# Reworking a nanobody against the DUF3136 domain-containing protein, mutation by mutation

The target is the DUF3136 domain-containing protein from Synechococcales.

Target sequence: MAKAPKITIDELEAKYPLYCKALKLLVKEARAIEEIKRSLCWDRLALLHRSLPGRYKSPEHLMDLLQRPQPVS

Starting nanobody: EVQLAESGGGLVEPGGSLRLSCAASGRTSSILAMGWGRQAPGKQRELVATIDSGGLTSYVDSVKGRFTISRDNAKNTVYLQMNSLKPEDTAVYYCNAFLELPGGVVANSWGQGTQVTVSS

Predicted structure:
């Protein structure tokens, strides 16, 4: 039952800065998720994600993570 | 502010090869990555390959092993070597630049497109 390290946005920005910039653009646009998924910005994000390890799950997961309040440590 | 000029399209038989080129000019210091998209008749444009300023590449599955993106760091030029071409690769191919603008804003710029036709 050892916990795997949780992925953070700070880790994403440090390791995959281009991906993180693309992700932040999409969130900043404040559009409905269905509209976002039809955009070329989403297509770029999806393509960049293919270079990420499997622990990063999906672009949708990371988008949700970016939009959560940062936990106080 | 970034201009993209594609070349290298044409007509080729199945199994053939083409090499596309894209030269970037203007505010090229804002370029974070370049890549190629394509739009087949009746379909939406899709990105197929990217290369970032550090040389990291990524491809969609349908072109992996057949297409190779590369960059001439000195010229702000990217190339797409397309081998083992299939009729389903027929599309207009567009060069793409992913840009960082002032204020941390990102944007895409697209070229005019070059036609690639694979037909026997």
């Amino acid at each position: 039952m050892a916990k795997a390290p949780k992925i953070t946005i700070d880790e994403l920005e440090a390791k995959y800065p281009l991906y993180c910039k693309a992700l932040k653009l999409l969130v900043k646009e404040a559009r409905a998720i269905e509209e976002i998924k039809r955009s070329l910005c989403w297509d770029r994000l999806a393509l960049l994600h293919r270079s990420l390890p499997g622990r990063y799950k999906s672009p949708e997961h990371l988008m949700d993570l970016l939009q959560r309040p940062q936990p106080v440590s | 502010e970034v201009q993209l000029a594609e070349s290298g399209g044409g007509l080729v038989e199945p199994g053939g090869s083409l090499r596309l080129s894209c030269a970037a000019s203007g505010r090229t210091s804002s370029i974070l990555a370049m890549g190629w998209g394509r739009q087949a008749p009746g379909k939406q444009r899709e990105l197929v390959a990217t290369i970032d300023s550090g040389g990291l590449t990524s491809y969609v599955d349908s072109v992996k092993g057949r297409f190779t993106i590369s960059r001439d760091n000195a010229k702000n030029t990217v190339y797409l070597q397309m081998n083992s071409l299939k009729p389903e690769d027929t599309a207009v191919y567009y060069c793409n630049a992913f840009l960082e603008l002032p204020g941390g804003v990102v944007a895409n710029s697209w070229g005019q497109g070059t036609q690639v036709t694979v037909s026997s």

No binding was measured here: the structures are computed models, and every outcome is a prediction read from them.

## S58R + Y59W + G103N

The first variant changed two neighbors in CDR2, S58->R and Y59->W, and one CDR3 residue, G103->N. Numbers run sequentially along each chain. The starting design, our first reference, had no reliably modelled pose, so the old contacts are unknown.

Predicted binding was weaker, and the reference stayed. The variant had no dependable pose either, so its contacts cannot explain the drop. R58 did add a positive charge facing a target rich in lysine and arginine, which may not have helped.

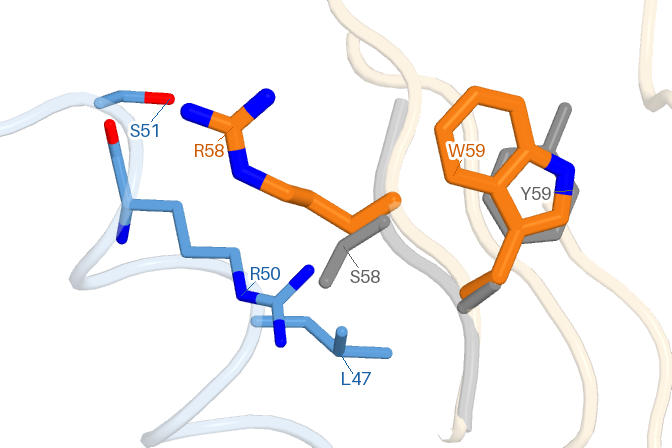
S58->R and Y59->W, with the old binder laid onto the new pose, near target residues L47, R50 and S51; old side chains are gray, new ones orange and the target's blue. Throughout, dashed lines are the polar contacts of just the one model drawn; some don't hold up in repeat predictions, and the text doesn't count them.

## L32I + A33M + V106Q

This variant combined L32->I and A33->M in CDR1 with V106->Q in CDR3. The old contacts were still unknown.

The combination was predicted to be harmful, and none of it was kept. Again there was no trustworthy pose to examine. Q106 is more polar than valine, a possible drawback if this position faces a greasy surface, but the three mutations cannot be separated.

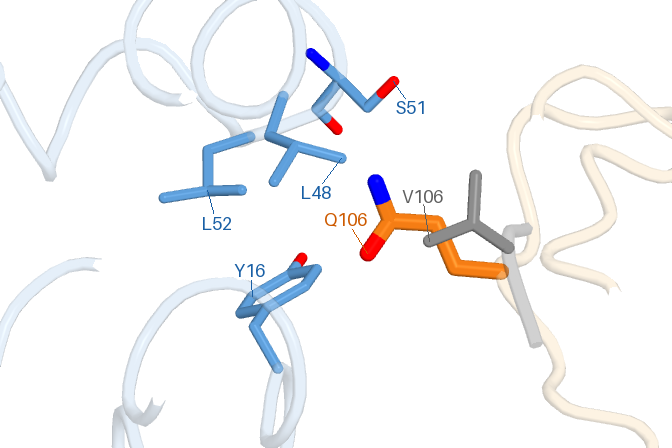
V106->Q, with the old binder laid onto the new pose, near target residues Y16, L48, S51 and L52.

## D52F + S58D + F98Y

Here D52->F and S58->D changed CDR2, while F98->Y added a hydroxyl to an aromatic residue in CDR3. No old contacts could be assigned.

Predicted binding was reduced, so the reference was unchanged. The model did not settle on a clear interface, and nothing in it says which mutation was responsible.

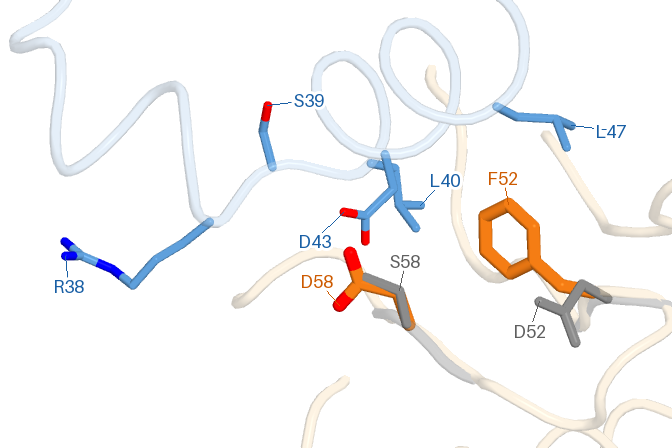
S58->D and D52->F, with the old binder laid onto the new pose, near target residues R38, S39, L40, D43 and L47.

## D52E + V106L

D52->E lengthened an acidic side chain in CDR2, and V106->L enlarged a nonpolar one in CDR3. Both started from the same unresolved pose.

This variant was predicted to be beneficial and became the new reference, carrying E52 and L106. It also had a confident pose. E52 lay against the target's L18 and L48, while L106 sat among A22, L25, L26 and C41. The larger leucine probably suits that nonpolar patch, though the pair was tested together.

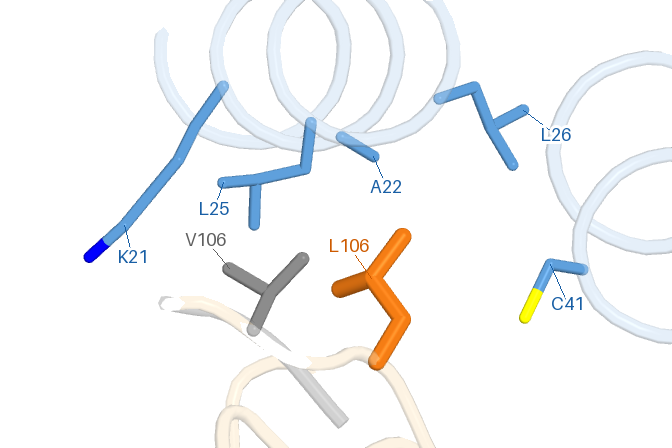
V106->L near target residues K21, A22, L25, L26 and C41.

## L56N + E100P + G104P

L56, in CDR2, had rested against the target's Y16 and S51. In CDR3, E100 formed a salt bridge with K21 and also met L25, while G104 made only slight contact with L25. The mutations were L56->N, E100->P and G104->P.

Predicted binding was much weaker, and the reference stayed. The confident pose was lost. Proline cannot supply the negative charge that paired with K21, a likely part of the problem, but the other two mutations may have contributed.

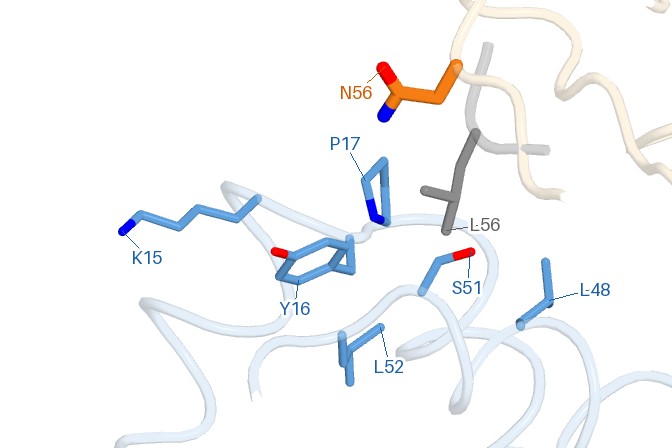
L56->N near target residues K15, Y16, P17, L48, S51 and L52.

## E100D + L106V

This variant shortened two CDR3 side chains. E100->D kept the charge that paired with the target's K21, and L106->V kept a nonpolar group facing A22, L25, L26 and C41.

The pair was computed to be strongly unfavorable and was dropped. No reliable interface remained. Both replacements keep the chemistry but lose reach, so size probably matters here, at one position or both.

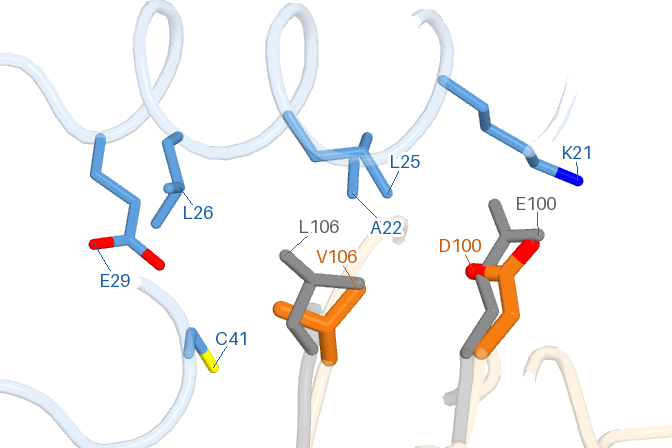
L106->V and E100->D, with the variant laid onto the earlier design's pose, near target residues K21, A22, L25, L26, E29 and C41.

## G104W + N108M

G104->W put a large aromatic where glycine had only grazed the target's L25. N108->M replaced a polar CDR3 residue that had contacted L40.

The variant was predicted to be highly deleterious, leaving the reference as it was. Its pose was no longer confident. Tryptophan's bulk beside L25 is a plausible cause, but this test alone cannot clear N108->M.

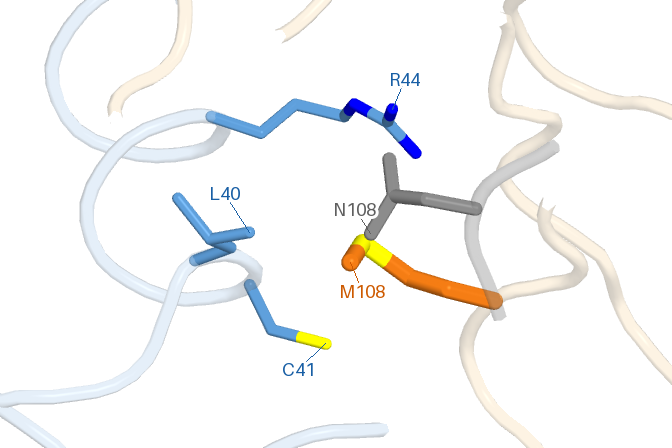
N108->M near target residues L40, C41 and R44.

## E52N + Y59N + N108I

E52 had contacted the target's L18 and L48, Y59 had made a hydrogen bond to R50 through its own backbone, and N108 had contacted L40. The mutations were E52->N, Y59->N and N108->I.

Predicted binding fell sharply, and nothing was carried forward. With the pose lost, the contacts do not show which change did the damage. E52->N did remove a negative charge from a binder facing a largely basic site, which may have counted against it.

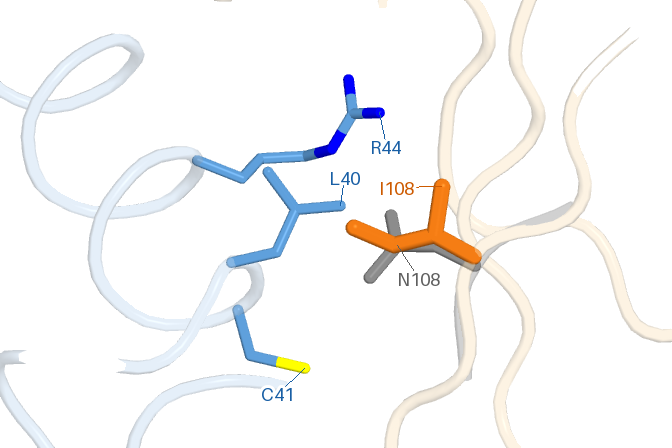
N108->I, with the variant laid onto the earlier design's pose, near target residues L40, C41 and R44.

## L56Y + S58M

L56 still lay against Y16 and S51 of the target. S58 was busier: its side chain hydrogen-bonded to the backbone of L47 and L48 and to S51, and it also touched both leucines. The variant made L56->Y and S58->M.

This was predicted to be harmful, so the reference held. The model lost its defined interface. Methionine's side chain cannot replace serine's hydroxyl hydrogen bonds, a likely cost, although L56->Y may also have hurt.

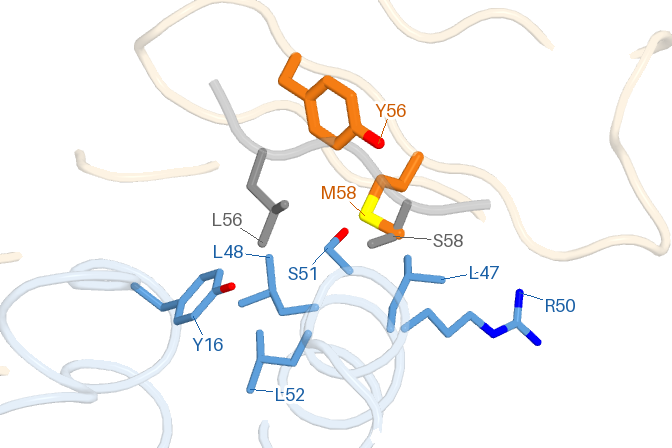
S58->M and L56->Y near target residues Y16, L47, L48, R50, S51 and L52.

## L32I + E52D

L32, in CDR1, had contacted the target's L18, and E52 had reached L18 and L48. L32->I altered the shape of a nonpolar side chain, and E52->D shortened an acidic one.

Predicted binding was weaker, and neither mutation was kept. No confident contacts remained to explain it. Both replacements are chemically conservative, so the loss may be about fit rather than polarity.

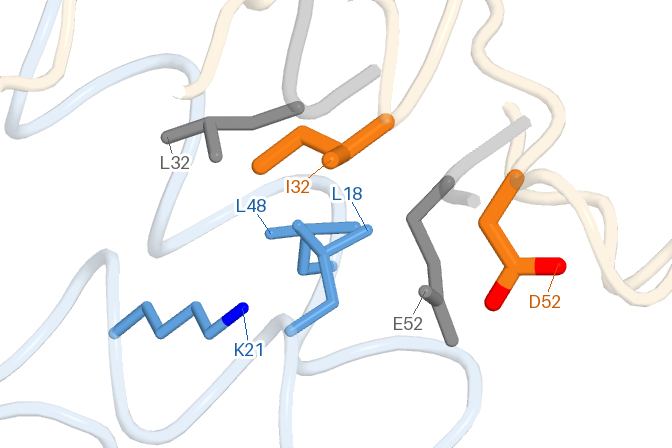
E52->D and L32->I near target residues L18, K21 and L48.

## T50V + E52D

E52->D was tried again, now with T50->V. T50, in CDR2, had hydrogen-bonded to the target's R44 and touched L47 and L48; E52 had met L18 and L48.

The variant was computed to be favorable and became the reference, with V50 and D52 carried forward. V50 kept both leucines but gave up the bond to R44, while D52 kept only L18. Elsewhere, L32 gained K21, V60 gained L47 and N108 gained a hydrogen bond to R44, while S58 lost its bond to the L48 backbone. A nonpolar valine probably suits the two leucines, though its effect was not isolated.

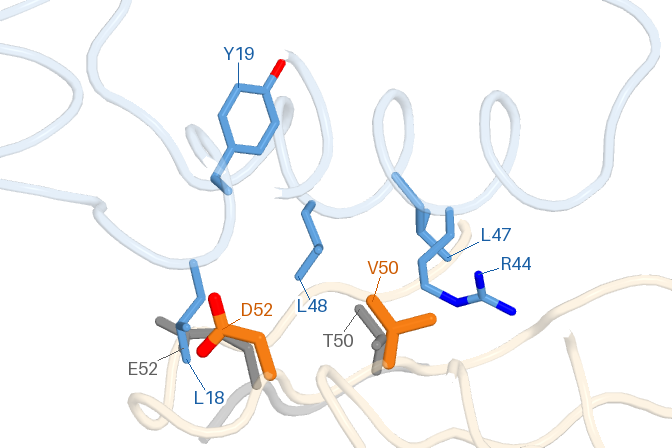
T50->V and E52->D near target residues L18, Y19, R44, L47 and L48.

## D52E + G54Y + A107G

D52 had touched L18 of the target, G54 had only brushed it, and A107 had no lasting contact. This variant made D52->E and G54->Y in CDR2 and A107->G in CDR3.

Predicted binding was reduced, and the reference stayed. E52 now met L48 instead of L18, and Y54 reached P17. In exchange, L32 lost K21, L56 lost L48, and E100 gained contact with K21 but lost L25. The new tyrosine contact apparently did not make up for this reshuffling.

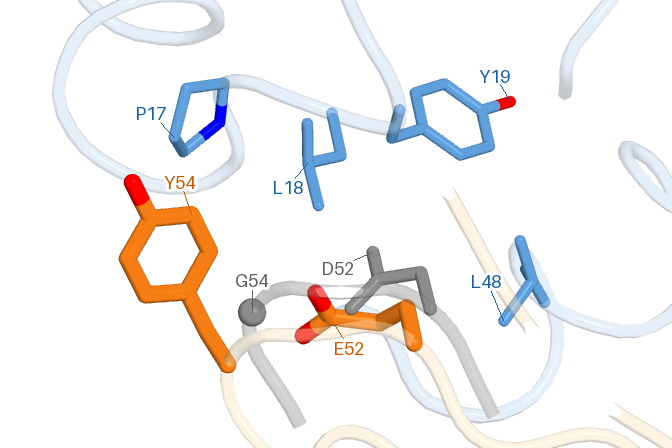
D52->E and G54->Y near target residues P17, L18, Y19 and L48.

## A33E + S58L

A33, in CDR1, had grazed the target's R44. S58 had hydrogen-bonded to the L47 backbone and to S51, while touching L47 and L48. The mutations were A33->E and S58->L.

The pair was predicted to be deleterious and was not kept. E33 did form a salt bridge with R44 and met L18, while L58 touched L48 and S51 without hydrogen bonds. L32 and F98 gained L18, but L47 lost L40, V50 lost L48 and D52 lost L18. Losing serine's hydrogen bonds may have outweighed the new charge pair.

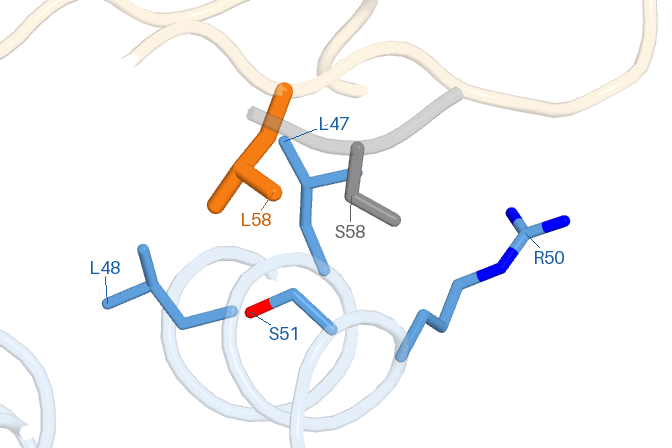
S58->L near target residues L47, L48, R50 and S51.

## A33G + L56I + F98Y

A33 sat lightly against the target's R44, L56 contacted L48 and S51, and F98, in CDR3, met A22, C41 and R44. The variant made A33->G, L56->I and F98->Y.

Predicted binding was stronger, and all three mutations entered the reference. G33 still only grazed R44, I56 met Y16 and L48, and Y98 kept all three of its partners. The backbones of M34 and I51 gained hydrogen bonds to R44, and V50 gained contact with it, while N108 lost its bond there. The richer contact with R44 may explain the gain, but no single mutation can claim it.

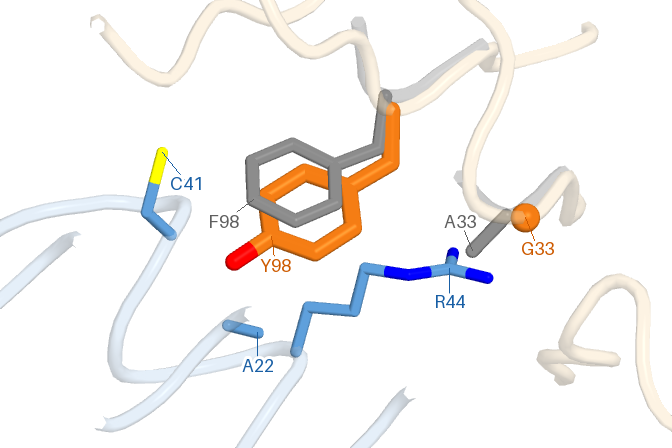
F98->Y and A33->G near target residues A22, C41 and R44.

## G54Y + I56L + V105G

G54 had just brushed the target's L18, I56 had met Y16 and L48, and V105, in CDR3, had no steady contact. The mutations were G54->Y, I56->L and V105->G.

The combination was predicted to be roughly neutral, so the reference was retained. Y54 reached P17 and L18, L56 kept both partners of I56, and G105 still made no steady contact. Isoleucine and leucine are similar in size and polarity, which fits the small effect.

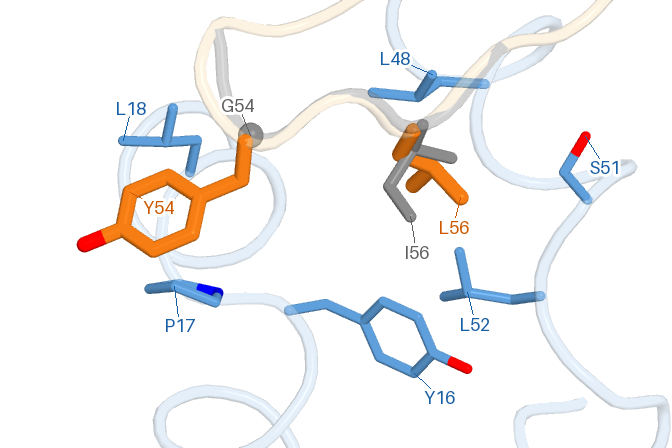
I56->L and G54->Y near target residues Y16, P17, L18, L48, S51 and L52.

## G35H + D52Y + G104L

Two glycines with only slight contacts, G35 in CDR1 near the target's R44 and G104 in CDR3 near L25, became H and L. D52->Y replaced an acid that had touched L18 and L48.

The variant was computed to be very unfavorable, and the reference did not move. Its confident pose disappeared. All three new side chains are bulkier, so crowding is a reasonable guess, though not a proven one.

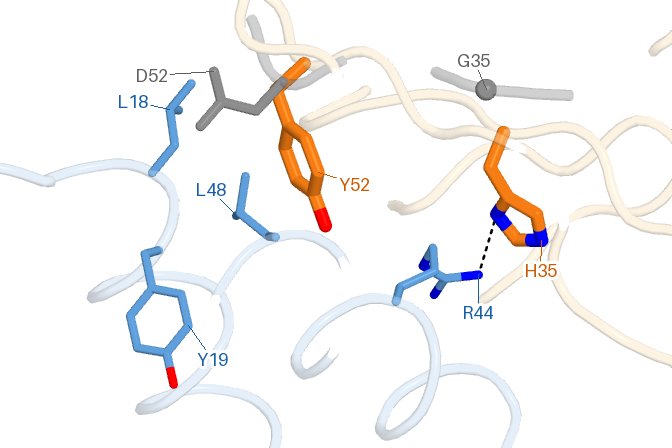
D52->Y and G35->H near target residues L18, Y19, R44 and L48.

## Y98A + V105G + N108M

Y98 had contacted A22, C41 and R44 of the target, V105 had no steady partner, and N108 had met L40. All three CDR3 positions changed: Y98->A, V105->G and N108->M.

This was predicted to be helpful, and the variant became the reference with all three mutations. A98 kept only R44, G105 came lightly near L25 and E29, and M108 touched both L40 and C41. L32 gained A22, while M34 and V50 lost R44 and L47 lost L40. Methionine's larger nonpolar side chain probably suits the L40 and C41 surface, but the gain belongs to the set.

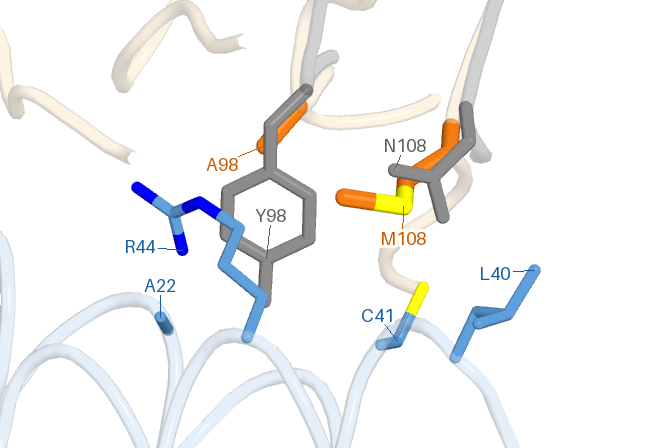
Y98->A and N108->M near target residues A22, L40, C41 and R44.

## G105V + L106V + M108D

G105 lay lightly near the target's L25 and E29. L106 contacted A22, L25, L26 and C41, with a backbone hydrogen bond to E29, and M108 met L40 and C41. The variant made G105->V, L106->V and M108->D.

Predicted binding was weaker, and the reference stood. V106 kept its backbone bond but lost A22 and L26, D108 lost C41, and V105 grazed only E29. Elsewhere, L47 regained L40, V50 regained R44 and S58 gained a bond to S51, while D52 lost L18. The smaller valine and charged aspartate probably suit this nonpolar surface less well.

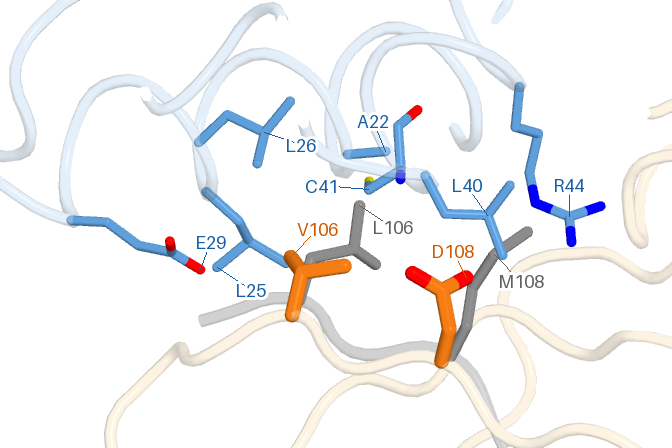
L106->V and M108->D near target residues A22, L25, L26, E29, L40, C41 and R44.

## The best design

The best design was the Y98A + V105G + N108M variant, predicted to bind far better than the start. Against that start it carries A33->G, T50->V, L56->I, F98->A, V105->G, V106->L and N108->M; position 52 is back to D.

Final nanobody: EVQLAESGGGLVEPGGSLRLSCAASGRTSSILGMGWGRQAPGKQRELVAVIDSGGITSYVDSVKGRFTISRDNAKNTVYLQMNSLKPEDTAVYYCNAALELPGGGLAMSWGQGTQVTVSS

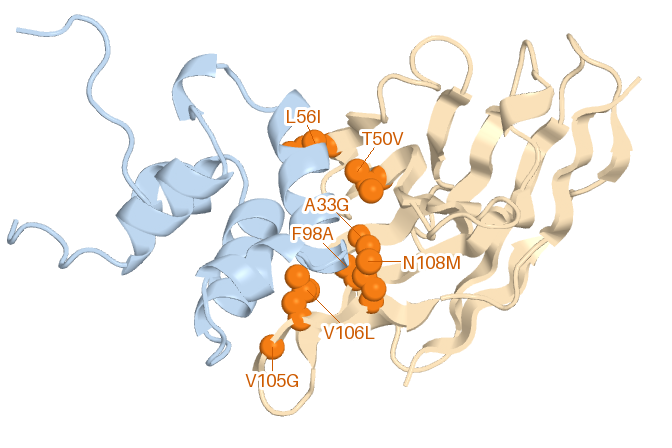
The whole final complex, with the target pale blue, the binder pale orange and the side chains that differ from the start shown as orange spheres.

## What this target wants from a binder

The predictions favor a nonpolar core with charges placed around it. The clearest position is 106: leucine fills the patch made by the target's A22, L25, L26 and C41, and variants with valine or glutamine there all did worse, though always alongside other mutations. Nearby, position 108 seems to favor methionine against L40 and C41. It failed beside G104->W but succeeded later, while isoleucine and aspartate appeared only in losing sets.

In CDR2, valine at 50 suits L47 and L48, and leucine or isoleucine at 56 suits Y16 and L48; asparagine and tyrosine at 56 came with losses. Keep serine at 58, where it can hydrogen-bond to the L47 backbone: every replacement tried was in a weaker variant. At 52, a small acid is the safest choice, with aspartate and glutamate both appearing in successful sets.

For charge, E100 pairs with K21 and D61 with R50, so acids suit this basic surface. K64 places a like charge near R50 and might be worth testing. Charge alone is not enough, since E33 paired with R44 in a weaker variant.

Finally, avoid bulk at G104, where proline, tryptophan and leucine all came with large predicted losses, and be wary of it at G35. Leave L32 alone too, since isoleucine there appeared only in weaker variants. Extra contact is no guarantee either: Y54 reached P17 twice without a predicted gain.